# A nanobody against a Streptomyces HTH lysR-type domain-containing protein

Target: MELRQLTCFVTVAEELHFGRAAKRLHVVQPAVSQQVRNLERSLKVTLFERSTREVLLTEAGKELLPLARAVLRSVKMAEIVAARHTAQARTMPRTGGSPESLGRGE

Starting nanobody, numbered sequentially along the chain: QVQLVESGGGLVQPGGSLRLSCVDSRSSFSGKDKNWYRQAPGKERELVAALLFYGDTYYADSVKGRFTISRDNAKNTVYLQMRDLKPEDTAVYYCNLRNGLGGRDSPWGQGTQVTVSS

Co-folded model of the target and the binder:
Amino acid sequence: MELRQLTCFVTVAEELHFGRAAKRLHVVQPAVSQQVRNLERSLKVTLFERSTREVLLTEAGKELLPLARAVLRSVKMAEIVAARHTAQARTMPRTGGSPESLGRGE
Amino acid sequence: QVQLVESGGGLVQPGGSLRLSCVDSRSSFSGKDKNWYRQAPGKERELVAALLFYGDTYYADSVKGRFTISRDNAKNTVYLQMRDLKPEDTAVYYCNLRNGLGGRDSPWGQGTQVTVSS
């Protein structure tokens, strides 16, 4: 199970449309479909029911969705924590007055 | 050639409201986390709000309940609605977009100045 698979799953779950999800993620639709199939294969469940006119979450999909969101939120929180330690070390970007283009080490 | 254009700043009295806008010309706008940062004179840039690509939000404790982040994907625009503004909110505000799982940051724009004083 990979974070990219969860990203695709959550995006399809919000759009209920693989084409719109692919557009949001700036990838081709087959790539999104493959990531969702890989997730389903990894978890050994079907997450979406597809028909000619609609895409719907299965019961497993409905139960997975809040958990997938929680994982992705935790990734964001980890990035925020890391950024606080980088900012305390005074890394770029800092105030816009120095050393924007000159590479003046400190 | 990436351009983030922040606007909507200005001078307001304490308790006032402003809505900041950030326009991104890139085609992948909707698939990215949208972030608002601010930097006051002599301080480090801090994250004040984020809108995750799947719709979840984050707010710094100092702005919770007063600031609201939102977006209009058709216009490639992210907004920061600021209410009940305080002098400590005085800063240059920057938007920034990132792919949701550790993608590269967009270059910083020039930002928009918000000044809260009586």

All structures and binding outcomes here were computed, and none was checked by experiment.

## CDR1 and CDR2

The first design carried G31E in the binder's CDR1, where Gly31 made a backbone-to-backbone hydrogen bond with the target's Arg24. It was predicted to bind worse than the starting nanobody, which remained the incumbent. No reliable bound structure emerged. Glutamate might seem a good partner for arginine, but this close backbone approach may have depended on glycine's small size and flexibility.

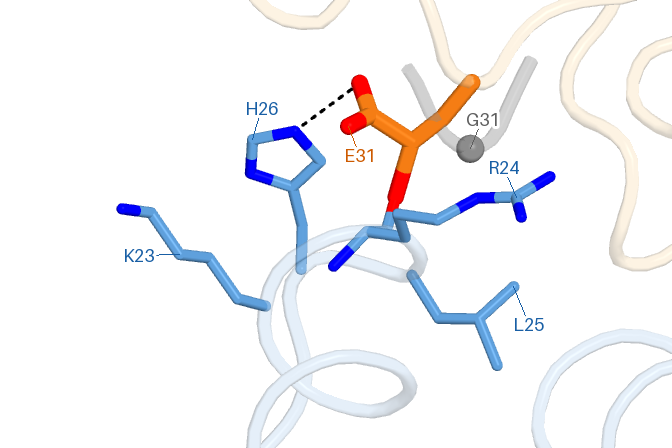
G31E near the target's Lys23, Arg24, Leu25 and His26, with the old side chain in gray, the new one in orange and target residues in blue. Only one of the repeated predictions is pictured each time, with dashes for its possible hydrogen bonds; some don't hold up in repeat predictions, and the text doesn't count them.

D33L+Y58I changed two loops at once. The binder's Asp33 in CDR1 had no consistent target contact, while Tyr58 in CDR2 lay against the target's Met77 and Ile80. Computed binding went down, and the placement of the nanobody became uncertain. Isoleucine may have covered that hydrophobic patch less well than a flat ring, although the swap at position 33 could also have been responsible.

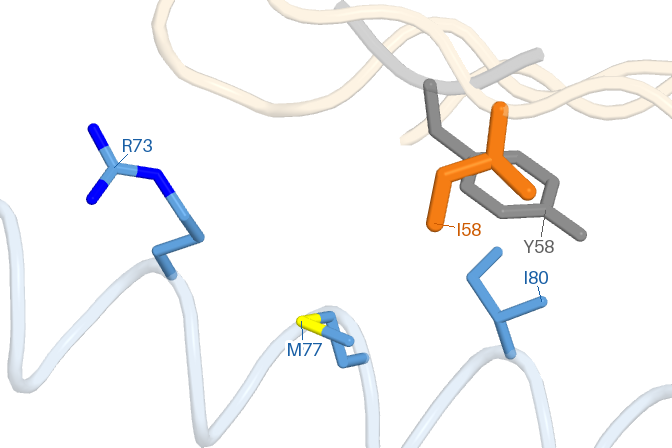
Y58I beside the target's Arg73, Met77 and Ile80.

G55E replaced a CDR2 glycine that only grazed the target's Glu14. The design ranked about level with the incumbent and was not kept. Glu55 found no lasting partner, which suggests that the added charge stayed clear of the target.

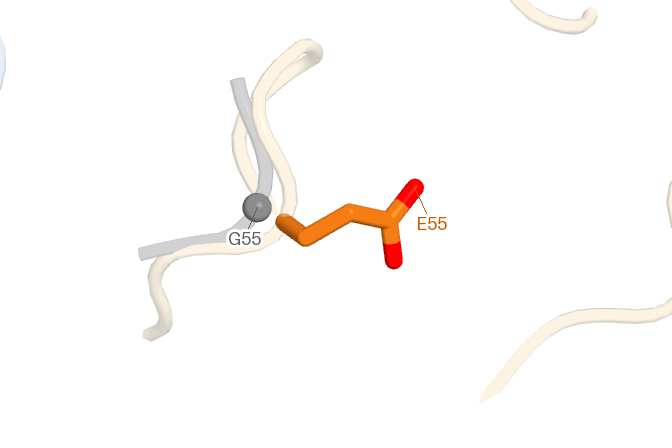
G55E, with no target residue close enough to be drawn.

## The CDR3 loop

G102T altered a CDR3 glycine that had no regular contact with the target. This design was predicted to bind better and became the incumbent. Thr102 made no steady contact either, but the nanobody shifted on the target, and its neighboring Leu101 now reached the target's Val27. The benefit was probably indirect: a branched threonine allows fewer backbone shapes than glycine and may have settled the loop in a useful position.

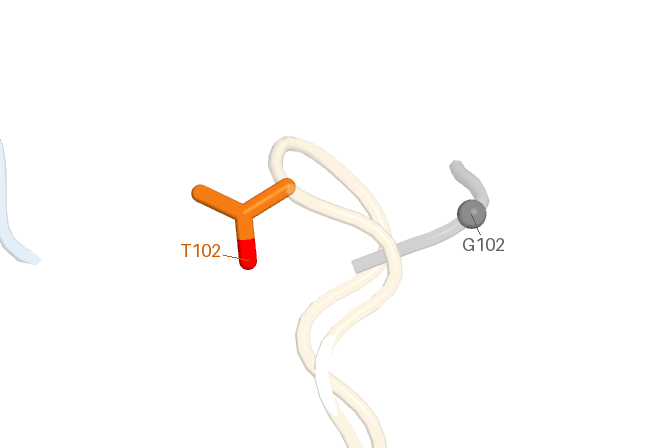
G102T, with the old binder laid onto the new pose and no target residue near enough to be shown.

## The CDR2 tip and the adjoining CDR1

F53S cut down a CDR2 ring that nestled against the target's Thr7, Val10 and Leu72, at a residue whose backbone also hydrogen-bonded to the target's Arg24. The design ranked far lower than the incumbent, and no dependable complex was modelled. Small, polar serine presumably left empty a largely nonpolar site that phenylalanine had filled.

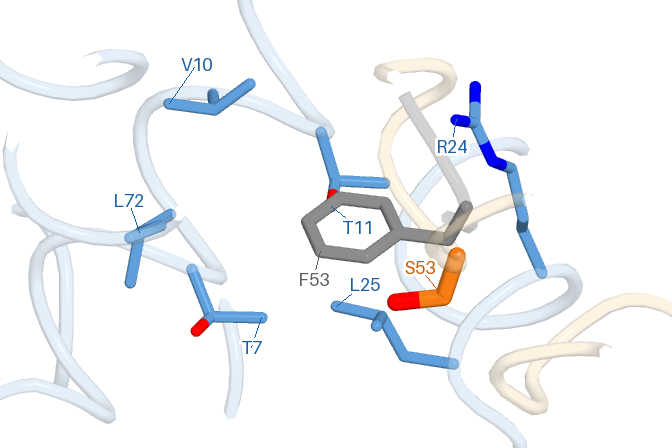
F53S among the target's Thr7, Val10, Thr11, Arg24, Leu25 and Leu72.

In S30T+Y54R, the binder's Ser30 had only brushed the target's Arg24. Its Tyr54 had rested on the target's Val10, Arg69 and Leu72 and hydrogen-bonded to the backbone of Arg69 and Arg73. Computed binding fell sharply, with no clear docking arrangement. Placing a positive charge among hydrophobic side chains and target arginines was a plausible cause, but its effect could not be separated from that of S30T.

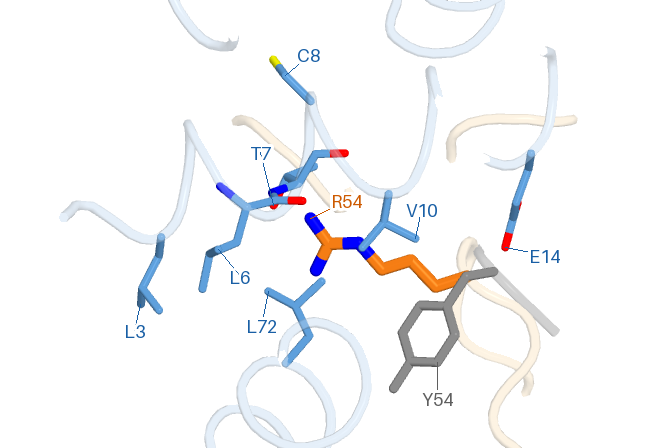
Y54R, laid onto the earlier design's pose, near the target's Leu6, Thr7, Val10, Glu14 and Leu72.

Y54D put a negative charge in place of the same tyrosine, the one lying on the target's Val10, Arg69 and Leu72. It was predicted to bind much worse, and the bound structure was left in doubt. The nearby arginines evidently did not compensate. Aspartate is short and costly to remove from water, so the site more likely needed nonpolar bulk than an opposite charge.

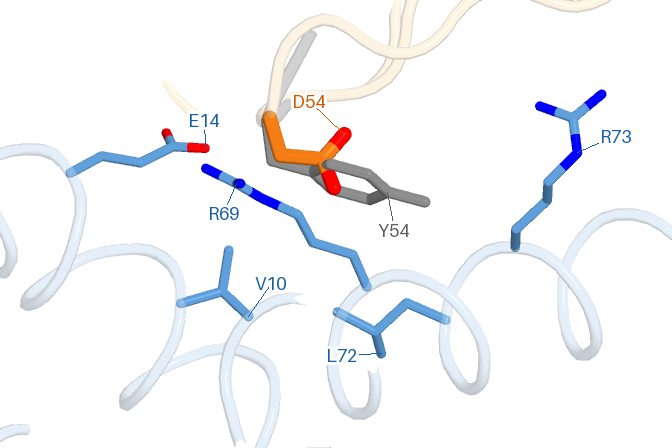
Y54D, laid onto the earlier design's pose, with the target's Val10, Glu14, Arg69, Leu72 and Arg73.

S30E+G31V changed adjacent CDR1 residues. In the incumbent, both lightly touched the target's Arg24, and Gly31 also skimmed its Leu25. The pair ranked far lower and gave no trustworthy pose. Valine may have crowded the loop or restricted its backbone, in keeping with the earlier glutamate at position 31, though Glu30 may have shared the blame.

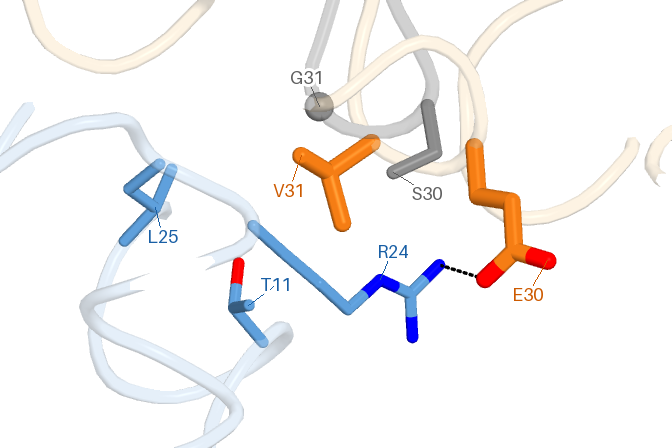
S30E+G31V next to the target's Thr11, Arg24 and Leu25.

## The CDR2 flanks

D56G removed the binder side chain that formed a salt bridge with the target's Arg73. Computed binding went down steeply, and the nanobody no longer had a well-defined position. Since this swap came alone, it pointed to the charge pair as an important anchor. Glycine may also have loosened the loop carrying Phe53 and Tyr54.

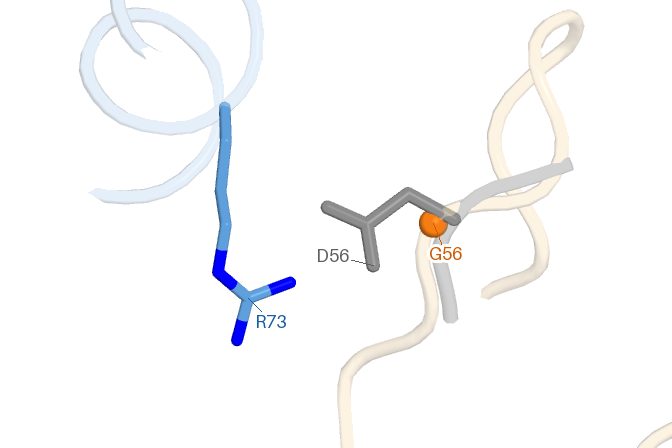
D56G opposite the target's Arg73.

L52Q+Y58Q introduced glutamines on both sides of the CDR2 tip. The binder's Leu52 had leaned on the target's Lys76, and Tyr58 on its Met77 and Ile80. The design was predicted to bind far worse than the incumbent, without a convincing complex. Polar amides were probably poor substitutes against these surfaces, including the hydrocarbon stem of the lysine, but the share of each swap remained unknown.

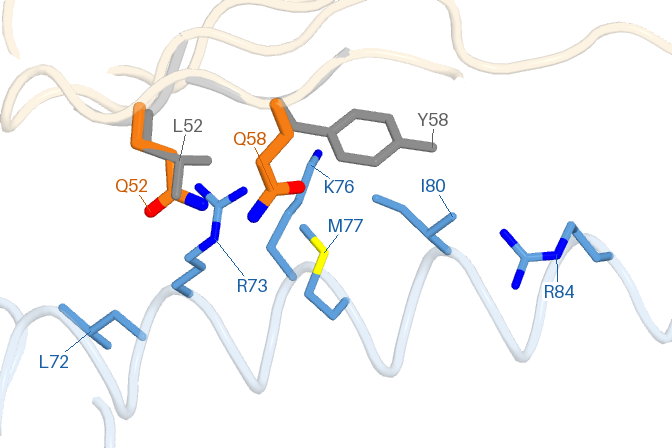
L52Q+Y58Q, laid onto the earlier design's pose, along the target's Leu72, Arg73, Lys76, Met77 and Ile80.

## The loops facing the target's Leu25

G31E was tried again, now on the incumbent carrying Thr102, in which the binder's Gly31 made only glancing contact with the target's Arg24 and Leu25. It ranked far lower and again yielded no reliable placement. Such light contacts did little to explain the loss. More likely, the glycine mattered for the loop shape it allowed or the space it left free.

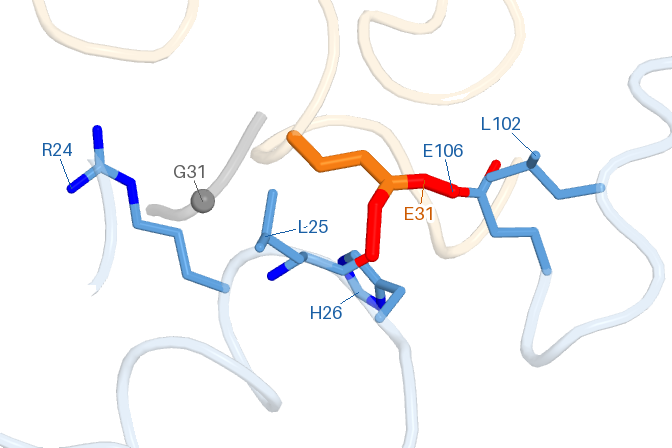
G31E in the Thr102 background, with the target's Arg24, Leu25 and His26 among the residues drawn.

N99Y enlarged a CDR3 residue that just reached the target's Leu25. Computed binding dropped a long way, and no bound arrangement could be modelled with confidence. The old contact was too faint to account for this. Tyrosine may have been too large for the gap, or asparagine may have helped to shape CDR3.

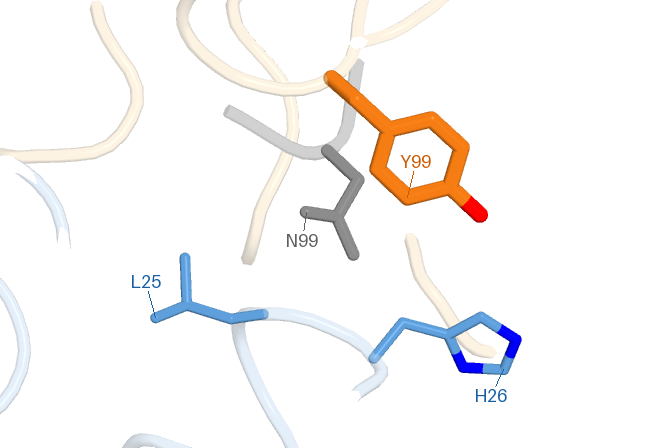
N99Y beside the target's Leu25 and His26.

## The CDR2 aromatic pair

Y54F removed just the hydroxyl from the binder's Tyr54, which sat on the target's Val10, Arg69 and Leu72 and hydrogen-bonded to the backbone of Arg69 and Arg73. The design was predicted to bind far better and became the incumbent, carrying Thr102 with it. Phe54 kept the same packing partners without the hydrogen bonds, and the binder's Leu101 gained contact with the target's Thr7. The hydroxyl may have cost more to bury than its bonds repaid. Together with the arginine and aspartate designs, this suggested that the nonpolar ring was what the site rewarded.

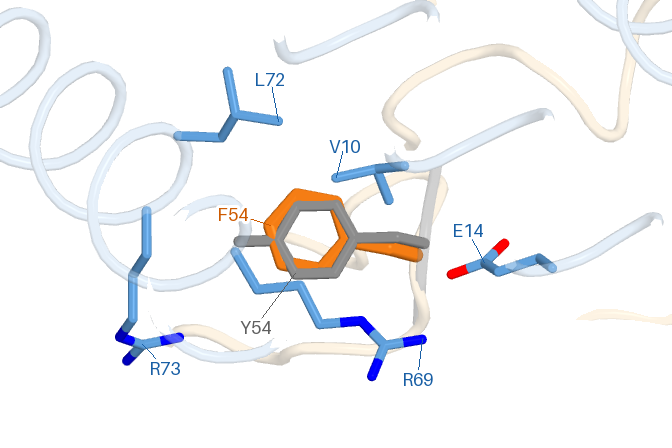
Y54F with the target's Val10, Glu14, Arg69, Leu72 and Arg73.

F53Y added a hydroxyl to the neighboring ring, which contacted the target's Thr7, Val10 and Leu72 and had a backbone hydrogen bond to its Arg24. This design ranked far lower than the incumbent. Tyr53 kept the Arg24 bond, packed against Thr7, Val10 and Thr11, and formed new hydrogen bonds to Thr11 and the Thr7 backbone, but it lost Leu72. Accommodating the hydroxyl may have drawn the ring out of its hydrophobic seat. As at position 54, additional hydrogen bonds did not mean better predicted binding.

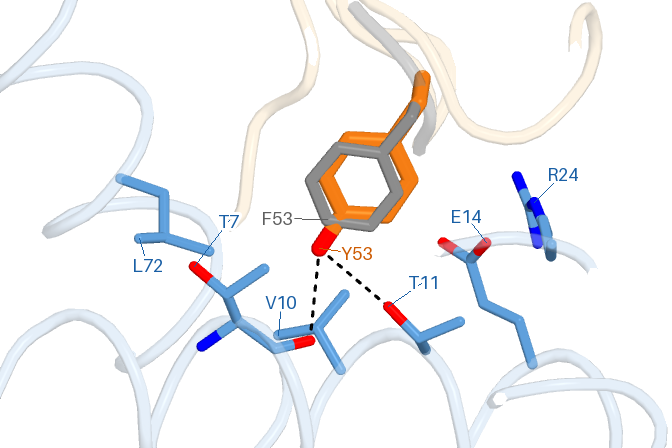
F53Y among the target's Thr7, Val10, Thr11, Glu14, Arg24 and Leu72.

## CDR1, the CDR2 flank and CDR3

G31W+Y58F combined swaps at the binder's Gly31, in faint contact with the target's Arg24, and at Tyr58, which covered the target's Met77 and Ile80. Computed binding went down by a wide margin. Phe58 preserved the tyrosine's contacts, while Trp31 settled against the target's Leu25 and the pose moved. In CDR3, Asn99 lost a hydrogen bond to the Leu25 backbone, and Leu101 lost its hold on Leu25 and Val27. The bulky tryptophan may have displaced CDR3, making it the likelier cause, although Y58F was never tested alone.

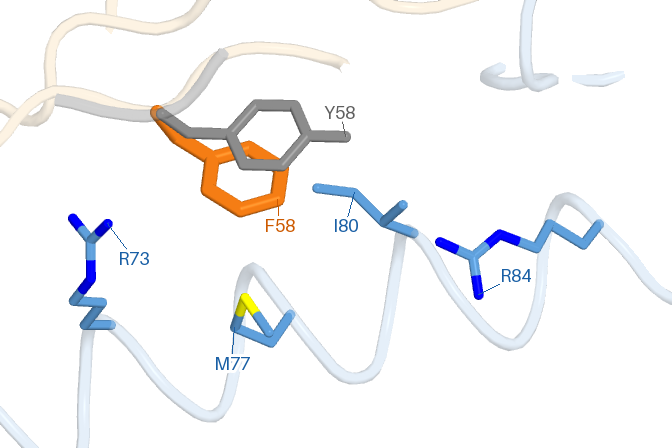
Y58F beside the target's Arg73, Met77, Ile80 and Arg84.

G100R+L101Y changed consecutive CDR3 residues. Gly100 had scarcely met the target's Thr7, whereas Leu101 packed against its Arg4, Thr7, Leu25 and Val27. The design ranked higher and replaced the incumbent. Arg100 lay along Thr7 and formed a salt bridge with the target's Glu79, despite coming close to the like-charged Lys76. Tyr101 contacted the target's Arg4, Cys8 and Val27, and its backbone hydrogen-bonded to Arg4. The new charge pair and the broader ring were both plausible contributors, and neither was isolated.

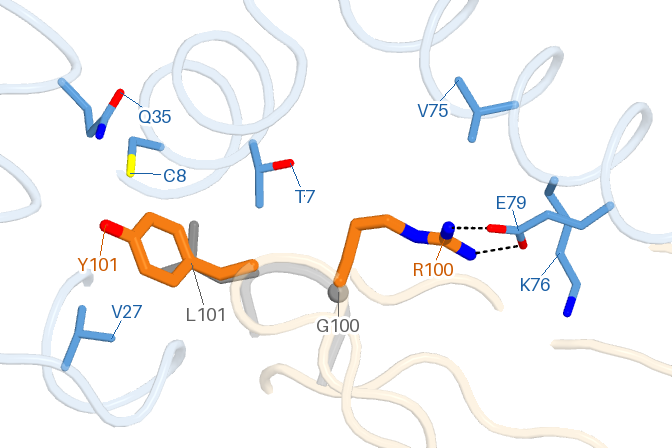
G100R+L101Y with the target's Thr7, Cys8, Val27, Lys76 and Glu79.

## The complex and what the target favors

The best design overall carried Y54F+G100R+L101Y+T102 in place of Gly102, and was predicted to bind far better than the start, with a confidently modelled interface.

Final nanobody: QVQLVESGGGLVQPGGSLRLSCVDSRSSFSGKDKNWYRQAPGKERELVAALLFFGDTYYADSVKGRFTISRDNAKNTVYLQMRDLKPEDTAVYYCNLRNRYTGRDSPWGQGTQVTVSS

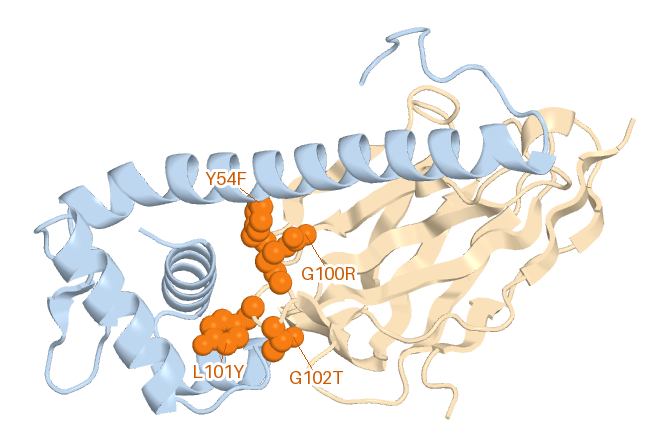
The whole final complex, with the target in pale blue, the binder in pale orange and the side chains that differ from the start as orange spheres.

The predictions favor a nonpolar aromatic core in CDR2: Phe53 against the target's Thr7, Val10 and Leu72, and Phe54 against its Val10, Arg69 and Leu72. Beside that core, they favor the acidic Asp56 paired with the target's Arg73. Leu52 on the target's Arg73 and Lys76, and a ring at position 58 on its Met77 and Ile80, also seem worth keeping, though both were changed only in combined swaps.

In CDR3, the favored arrangement has Arg98 and Arg100 paired with the target's Glu79, Asn99 bonded to the Leu25 backbone, Tyr101 against Arg4, Cys8 and Val27, and Thr102 probably supporting the loop. Other binder contacts went untested: Ser28 with the target's His26, Asn35 with Lys76, and the framework's Leu47 with Ile80 and Glu44 with Ala87 and Thr91.

The predictions argue against hydroxyls on the rings at positions 53 and 54, small polar or charged replacements for those rings, and removal of the Asp56 side chain. They also favor leaving Gly31 and Asn99 as they are, since added bulk near the target's Arg24 and Leu25 went with lower computed binding even where the original residue made little contact.